# Side-chain substitutions in a minibinder against a Streptomyces S1 domain protein

The target was an S1 RNA-binding domain-containing protein from Streptomyces, possibly one domain of a longer chain. Its site spanned strands, loops and short helical stretches, mixing hydrophobic and charged side chains. The binder was a helical protein of 65 residues. Every structure and binding outcome here was computed, and none was measured.

Target sequence: MKKFEHDSPRALLETLQPGQVCKGVVSSVADFGVFVDLGGAVGIVDVPNLSWRRFDHPSQVAHKGQEVVATVLSVDLEREQASLSIKELQQDPFIDFARSRFGSTTSGPVIKIAPIGAFIRLEDEWVGLLPISELGGSGRTVGVGDTLNVKITYINMENRQVALSLSSASTNSD

Starting binder: MTDEERKEKLVDYLWEFYYEKGPNLSQEYLVNKLASLPLEEAEKFLEKVKRLYKRKFEEFDRRNQ

In silico complex, binder last:
């Protein structure tokens, strides 16, 4: 990495290439991402690029004054900003989850009910869908906060989708 | 349709997007924030979320035709 003193922000940004690893200091934390000082130029890590893991706000992942290492995704010279990724330098833990859990039975709380089905939190991290077709039998009622026993029946690695079916050991039996 | 019913449709839409196209279902706090806002503010917030995942939202919206 090169350090440029007395250079304008534009001059610094012109040296950056997509894929390059750079170091910076978090200058502020916002709802949609994190701003990073790259030695006078502005870097932005948008929410999708912060972490592979669940967080309830970017402030749980980064704080002002924190040194970070990131890859350059793109440079916008007109806005004088670089788009960065922190998570690209990390392994995606969803891969390990998928390999170890496909076909298994587990339990988790319903966190959302929508027209397509019930969304279930798995391992306090991932979200799976129990499709609406699983909810219509035998007068079964499911509400947000209910803990259900489910089987992981399908995983789409590209879209990180987890599909579920009910297990016979459900907590909402009559 | 009430404002609350319209907002719930936005929340459902975002949950369905995250399930079908979201590279990171673990970022559901954006859905929770959307749900906490009055309708007009929620619509503006959703536009910002859609910009974070612009290509994936365009793909999602086309497949729902």
């Amino acid at each position: 990495m090169k350090k440029f003193e007395h250079d304008s922000p534009r001059a610094l940004l012109e040296t950056l290439q997509p894929g390059q690893v750079c170091k910076g200091v978090v200058s502020s934390v916002a709802d949609f991402g994190v701003f990073v000082d790259l030695g006078g130029a502005v870097g932005i890590v948008d929410v999708p690029n912060l972490s592979w893991r669940r967080f309830d706000h970017p402030s749980q992942v980064a704080h002002k004054g924190q040194e970070v290492v990131a890859t350059v995704l793109s440079v916008d010279l007109e806005r004088e900003q670089a788009s960065l990724s922190i998570k690209e330098l990390q392994q995606d833990p969803f891969i390990d989850f998928a390999r170890s859990r496909f076909g298994s039975t587990t339990s988790g709380p319903v966190i959302k009910i929508a027209p397509i089905g019930a969304f279930i939190r798995l391992e306090d991290e991932w979200v799976g869908l129990l499709p609406i077709s699983e909810l219509g039998g035998s007068g079964r009622t499911v509400g947000v906060g209910d803990t259900l026993n489910v089987k992981i029946t399908y995983i789409n690695m590209e879209n990180r989708q987890v599909a579920l079916s009910l297990s016979s050991a459900s907590t909402n039996s009559d | 349709m009430t404002d609350e019913e319209r907002k719930e449709k936005l929340v459902d839409y975002l949950w369905e997007f995250y399930y079908e196209k979201g590279p990171n279902l673990s970022q559901e706090y954006l859905v929770n924030k959307l749900a906490s806002l009055p309708l007009e503010e929620a619509e503006k917030f959703l536009e910002k979320v859609k910009r974070l995942y612009k290509r994936k939202f365009e793909e999602f919206d086309r497949r729902n035709q």

Initially, binder helix 1 lay along the target's Ile111, Lys112 and Phe119, helix 2 against its Val47 and Phe55, and helix 3 over its Phe32. Each trial modified the current lead, the best design up to that point, and was compared with it.

## Lys21Asp

With Lys21Asp, binding was likely to be poorer. Lys21, in helix 1, had only grazed target Asn159, and aspartate made no lasting contact. Farther away, binder Val49 gained target Phe32 while binder Leu52 lost target Pro48. These small changes did not clearly explain the decline.

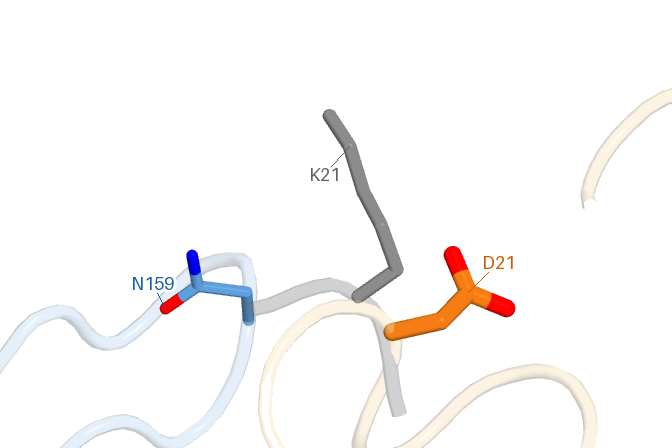
Lys21Asp near target Asn159, with the old side chain gray, the new one orange and target residues blue. In every panel, a dashed line is a polar contact in that particular model; the description keeps to bonds found in a majority of the models.

## Glu16Pro/Leu52Lys/Lys56Thr

Glu16Pro/Leu52Lys/Lys56Thr sharply lowered modelled binding. Position 16 lost its packing on target Ile116, and proline, which lacks a backbone amide hydrogen, may have disturbed helix 1. In helix 3, Lys52 formed a salt bridge with target Asp46 but gave up target Pro48. Position 56, in helix 4, made no steady contact either way. The individual effects could not be separated.

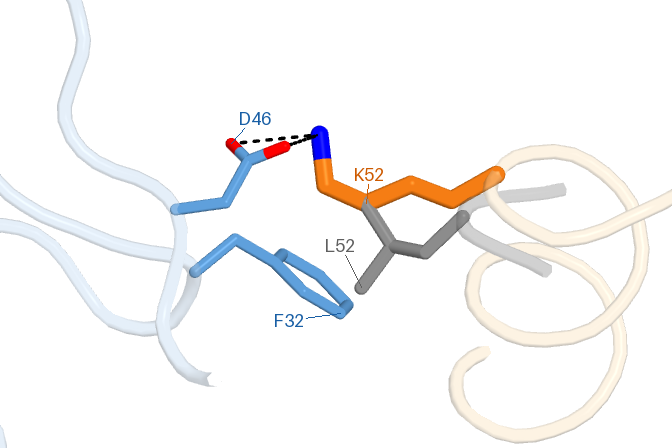
Leu52Lys beside target Phe32 and Asp46, with the old binder laid onto the new pose.

## Tyr19Lys/Gly22Ala/Leu25His

The interface after Tyr19Lys/Gly22Ala/Leu25His was predicted to be less stable. Tyr19, in helix 1, had packed against the target's Phe119, Leu129, Gln161 and Val162, with a backbone hydrogen bond to Gln161. Lysine kept only Phe119. Ala22 lost the faint loop contacts of glycine, and position 25 moved from target Val127 to Arg160. Losing the broad aromatic ring was a plausible cause, though it was not tested alone.

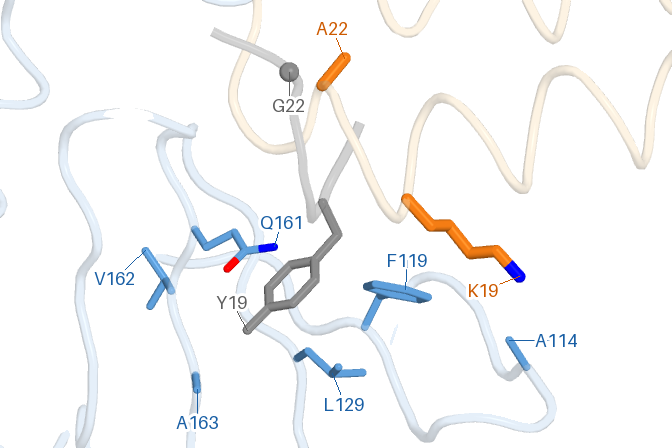
Tyr19Lys and Gly22Ala with target Phe119, Leu129, Gln161 and Val162.

## Glu16Leu

Glu16Leu was expected to weaken binding. Leucine packed on target Ile116 just as glutamate had, so the more hydrophobic side chain found no new partner. Elsewhere, binder Gln27 lost its hydrogen bond to the backbone of target Val47, and binder Leu52 lost target Pro48.

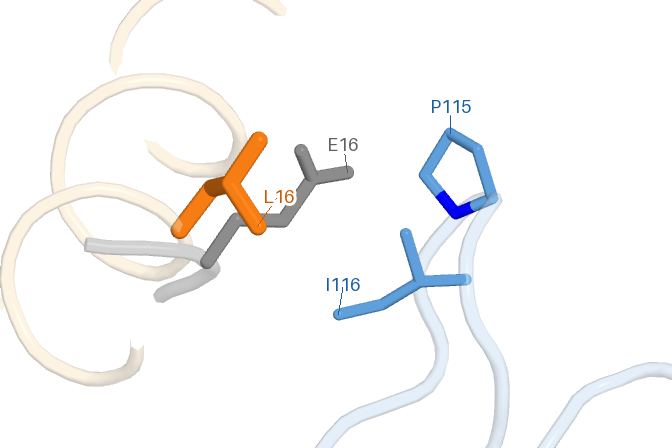
Glu16Leu beside target Pro115 and Ile116.

## Leu25Glu

When Leu25Glu was tried, modelled binding rose. Leu25, at the start of helix 2, had packed on target Val127. Glutamate instead formed a salt bridge with target Lys87 and packed against target Arg160, suggesting that a carboxylate suited these basic surroundings. Binder Asn24, Tyr29 and Leu30 also gained packing. This design became the current lead.

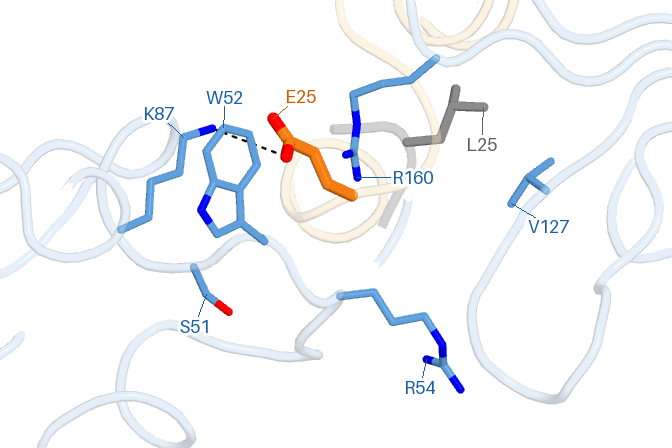
Leu25Glu among target Arg54, Lys87, Val127 and Arg160.

## Glu20His/Lys21Met/Asn24Gly

Glu20His/Lys21Met/Asn24Gly gave an interface predicted to be more stable. In helix 1, His20 made a backbone hydrogen bond to target Asn159, which Glu20 had only brushed, and Met21 lightly touched the same residue. In the following loop, Gly24 surrendered asparagine's packing on target Trp126 and Val127 and its hydrogen bonds to the target backbone.

Binder Glu25 now packed on the target's Arg53, Arg54 and Trp126 and formed a salt bridge with its Arg160. A more flexible loop may have allowed this, but no single substitution could be credited. All three were carried into the current lead.

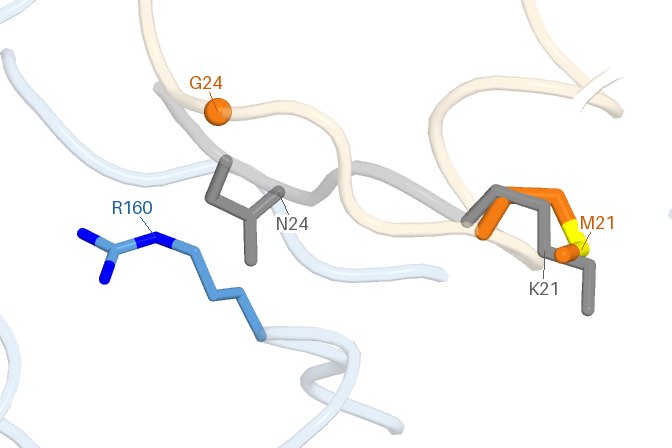
Asn24Gly and Lys21Met with target Arg160, the old binder laid onto the new pose.

## Ser26Asn

With Ser26Asn, poorer binding was predicted. Ser26, in helix 2, had rested on target Phe55. Asparagine kept that contact and added packing and a hydrogen bond at target Val47, while neighboring binder Glu25 lost target Trp126. The added contacts evidently brought no net benefit.

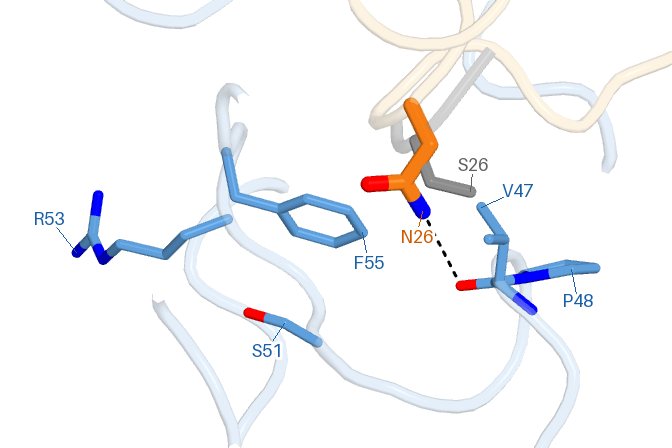
Ser26Asn with target Val47 and Phe55.

## Leu30Phe

Modelled binding held steady with Leu30Phe. The ring kept leucine's contact from helix 2 to target Val47 and also reached target Phe32. The position appeared to tolerate either hydrophobic side chain, and the current lead kept leucine.

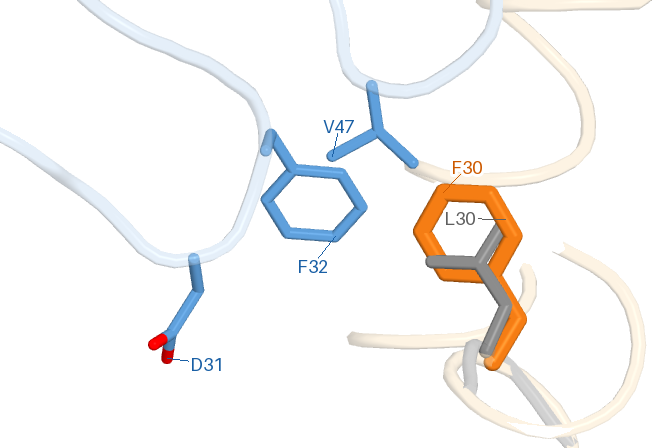
Leu30Phe beside target Asp31, Phe32 and Val47.

## Ser26Gln

Ser26Gln left the interface less stable in the prediction. Glutamine added packing on target Val47 and hydrogen bonds to the backbone of target Ser51 and Arg53. Binder Glu25 gained a salt bridge with target Lys87 but again lost Trp126. A larger residue at position 26 may have shifted its neighbor.

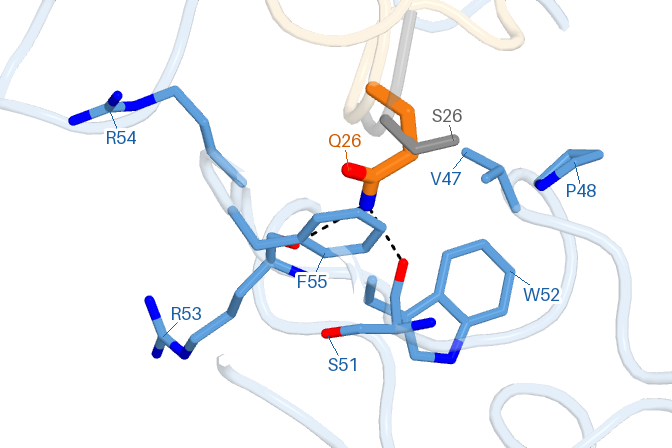
Ser26Gln with target Val47, Ser51, Arg53 and Phe55.

## Val49Ile

With Val49Ile, binding was likely to be comparable. Both side chains, in helix 3, only skimmed target Phe32, so the extra carbon apparently had little to pack against. Valine was retained.

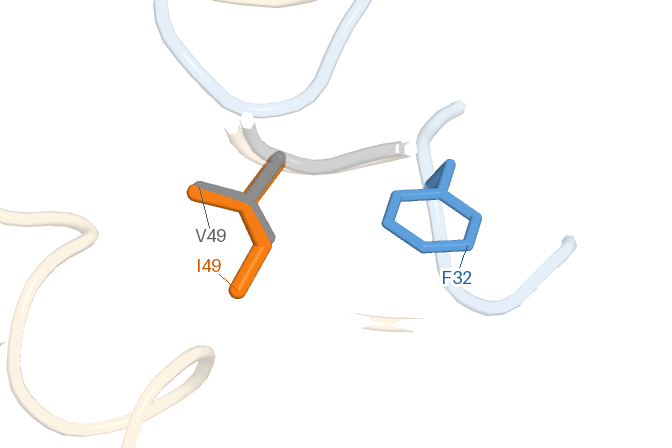
Val49Ile near target Phe32.

## Gly24Leu/Glu28Trp/Phe45Gly

Predicted binding dropped steeply with Gly24Leu/Glu28Trp/Phe45Gly. In helix 2, Trp28 traded a salt bridge with target Arg121 for packing on target Arg54 and Ile111. Gly45 removed a ring that had lain on target Phe32 and may also have loosened helix 3. Leu24 lost a faint contact with target Arg160. Any of these could have contributed.

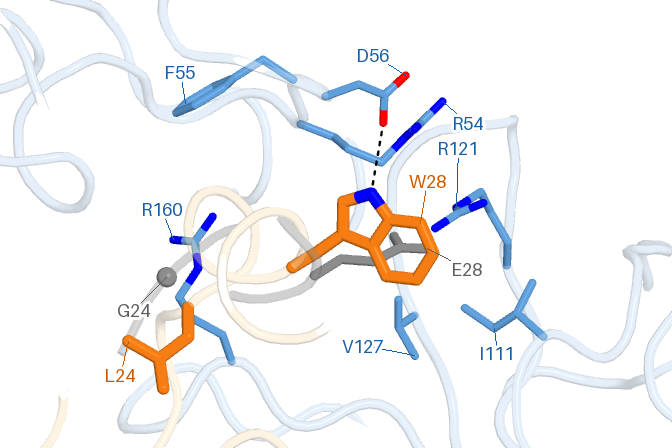
Glu28Trp and Gly24Leu with target Arg54, Ile111, Arg121 and Arg160.

## Ser26Asn/Leu30Phe/Val49Ile

The computed interface was less stable after Ser26Asn/Leu30Phe/Val49Ile. Asn26 hydrogen-bonded to the backbone of target Ser51, Arg53 and Phe55, and both Phe30 and Ile49 packed on target Phe32. Binder Glu25 gained target Lys87 and lost Trp126. The single substitutions pointed to Asn26 as the likeliest cause, since the other two had been neutral alone.

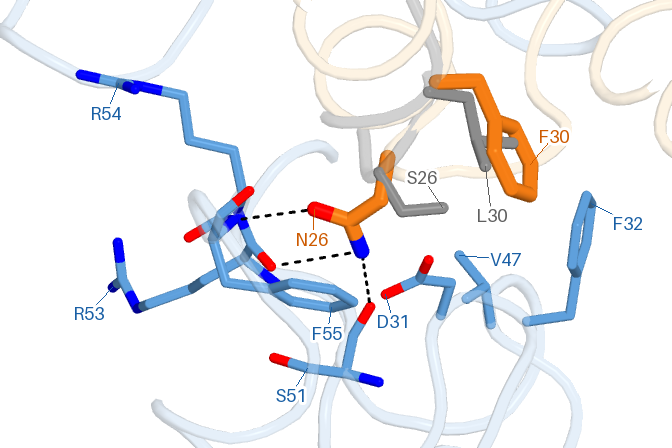
Ser26Asn and Leu30Phe with target Phe32, Val47, Ser51, Arg53 and Phe55.

## Glu16Leu in the current lead

Made in this later background, Glu16Leu was expected to give poorer binding. Packing on target Ile116 persisted. Binder Tyr19 gained a hydrogen bond to the backbone of target Val162, while binder Asp12 lost target Pro115. The preference for glutamate thus held in two backgrounds, although its own contacts did not show why.

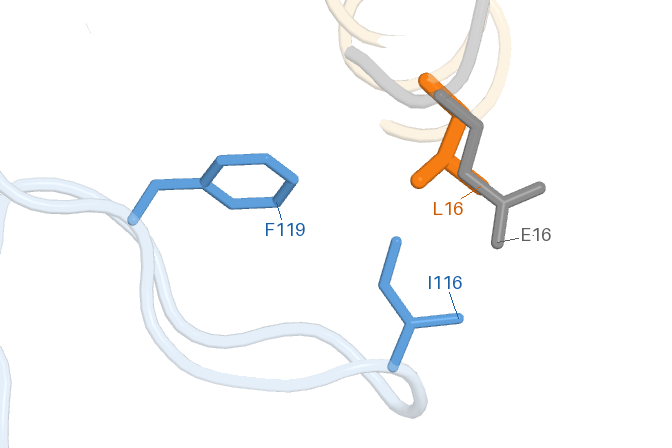
Glu16Leu beside target Ile116 and Phe119.

## Tyr18Phe/Ser26Asn/Leu30Phe

When Tyr18Phe/Ser26Asn/Leu30Phe was tried, modelled binding stayed about level. Position 18, in helix 1, had no steady target contact with either ring. Asn26 packed on target Val47 instead of Phe55, and Phe30 added target Phe32. Binder Glu25 lost target Trp126 but gained a salt bridge with Lys87 and packing on Arg160. Neither Asn26 nor the loss of Trp126 was therefore always costly. The current lead was unchanged.

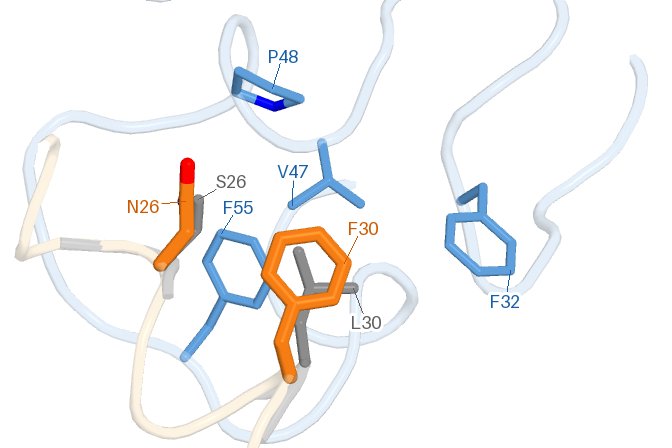
Ser26Asn and Leu30Phe with target Phe32, Val47, Pro48 and Phe55.

## Gly24Val/Glu28Asn/Leu52Tyr

Gly24Val/Glu28Asn/Leu52Tyr was predicted to destabilize the interface. Val24, like glycine, only grazed target Arg160. Asn28 replaced the salt bridge to target Arg121 with hydrogen bonds to the target's Phe55, Asp56 and Arg121. Tyr52 kept leucine's packing and bonded to the backbone of target Phe32. The new bonds may not have offset the lost charge pair and the packing lost by binder Glu25 and Ser26.

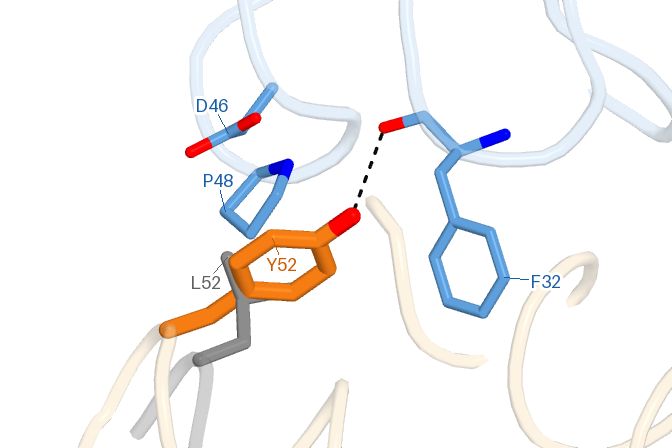
Leu52Tyr with target Phe32, Asp46 and Pro48.

## Glu25Phe/Glu28Ala/Leu52Lys

With Glu25Phe/Glu28Ala/Leu52Lys, binding was likely to be far poorer. Helix 2 lost its salt bridges to target Arg160 and Arg121. Phe25 packed on target Pro48 instead, and Ala28 made only glancing contacts. Lys52 paired with target Asp46 but left Pro48. Binder Ser26, Tyr29 and Leu30 also lost packing, suggesting that the acids had helped to seat the helix.

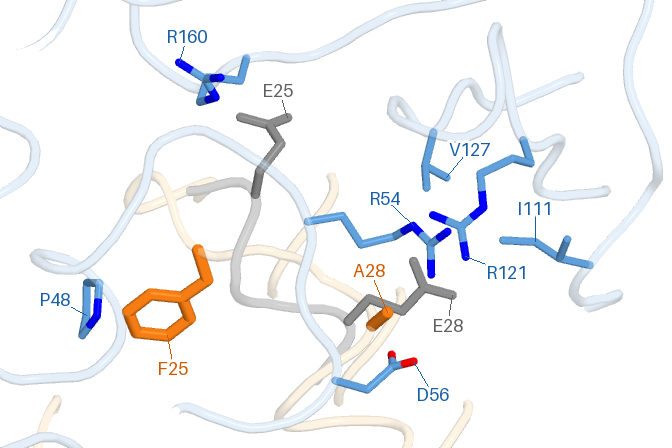
Glu25Phe and Glu28Ala with target Pro48, Arg54, Arg121 and Arg160.

## Glu25Phe/Phe45Ser/Tyr53Pro

Modelled binding fell heavily with Glu25Phe/Phe45Ser/Tyr53Pro. Phe25 lost the salt bridge and only brushed target Arg53 and Arg54. Ser45 no longer reached target Phe32, nor did Pro53, in the loop after helix 3, reach target Pro48. Binder Lys48 and Leu52 lost packing too. With two regions disrupted together, their shares could not be assigned.

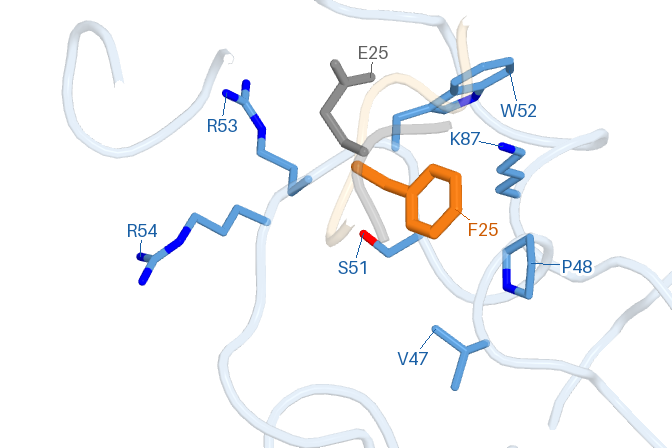
Glu25Phe with target Pro48, Arg53, Arg54 and Lys87.

## Glu25Ile

The interface after Glu25Ile was predicted to be much less stable. Isoleucine abandoned the target's Arg53, Arg54, Trp126 and Arg160 for its Val47 and Phe55. The whole binder shifted, and binder Tyr19 and His20 lost their backbone hydrogen bonds to target Gln161 and Asn159. This single substitution suggested that glutamate anchored the pose among the basic residues.

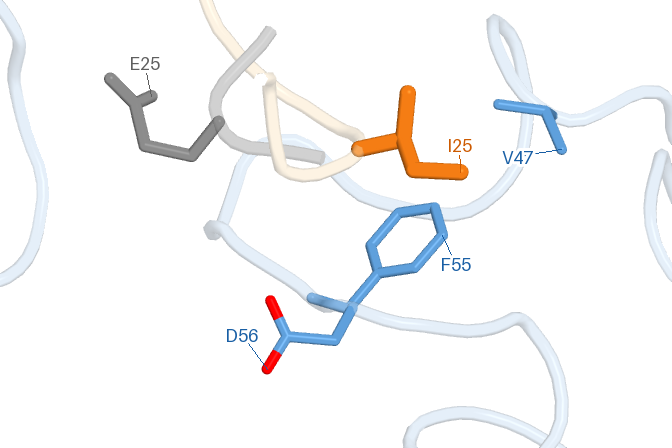
Glu25Ile with target Val47, Phe55 and Asp56, the old binder laid onto the new pose.

## Leu52Tyr

With Leu52Tyr alone, weaker binding was expected. Tyrosine still packed on target Phe32 and Asp46 but lost Pro48. It had kept that contact in the earlier combination, so the cause was uncertain, though a rigid, polar-tipped ring may have fitted less well than leucine.

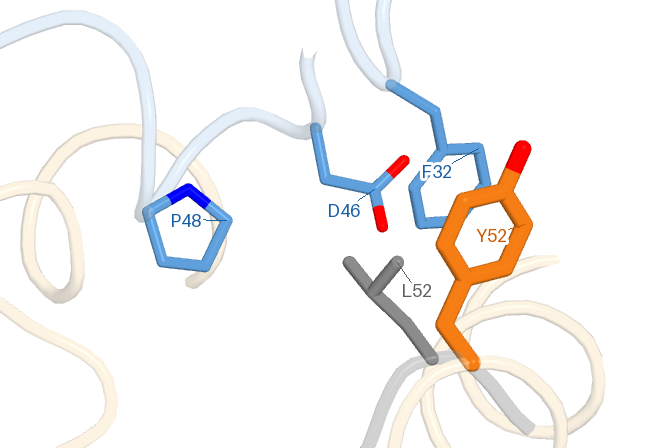
Leu52Tyr beside target Phe32, Asp46 and Pro48.

## The final design

The best design carried Glu20His/Lys21Met/Asn24Gly/Leu25Glu. It was predicted to bind better than the starting binder, with a confidently modelled interface.

Final binder: MTDEERKEKLVDYLWEFYYHMGPGESQEYLVNKLASLPLEEAEKFLEKVKRLYKRKFEEFDRRNQ

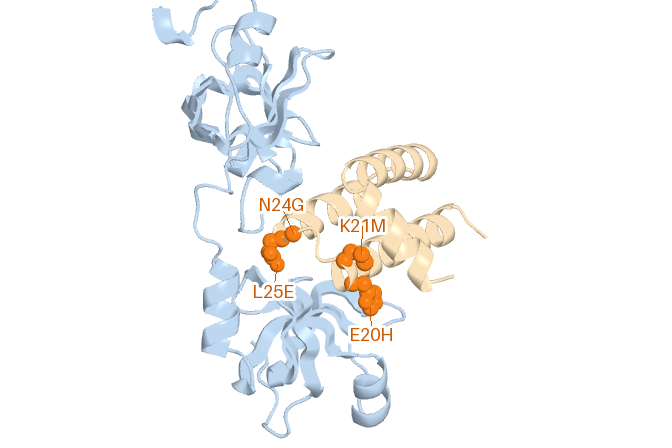
The final complex, with the target pale blue, the binder pale orange and the side chains that differ from the start as orange spheres.

## What the target favored

The predictions most clearly favored glutamate at binder position 25, facing the target's Arg53, Arg54, Trp126 and Arg160. Binder Glu28 and Asp12 supplied further charge pairs with target Arg121 and Lys112, and binder Lys33 paired with target Asp31. His20, Met21 and Gly24 were favored as a group.

Large, mainly hydrophobic side chains carried the packing. Binder Trp15 and Tyr19 covered the surface around target Phe119, and binder Tyr29 lay against target Val47 and Phe55. Binder Phe45, Leu52 and Tyr53 covered target Phe32 and Pro48. Of these, only Leu52 was tested alone, and it was preferred to tyrosine. Positions 30 and 49 tolerated slightly larger hydrophobic residues without predicted gain.

The predictions argued against hydrophobic residues at position 25, leucine at 16, aspartate at 21 and, usually, amides in place of Ser26. Combinations that put proline in helix 1 or removed Tyr19, Glu28 or Phe45 also fared poorly. Extra hydrogen bonds or packing were seldom enough to improve predicted binding, so the safer course was to preserve the charge pairs and the established hydrophobic contacts.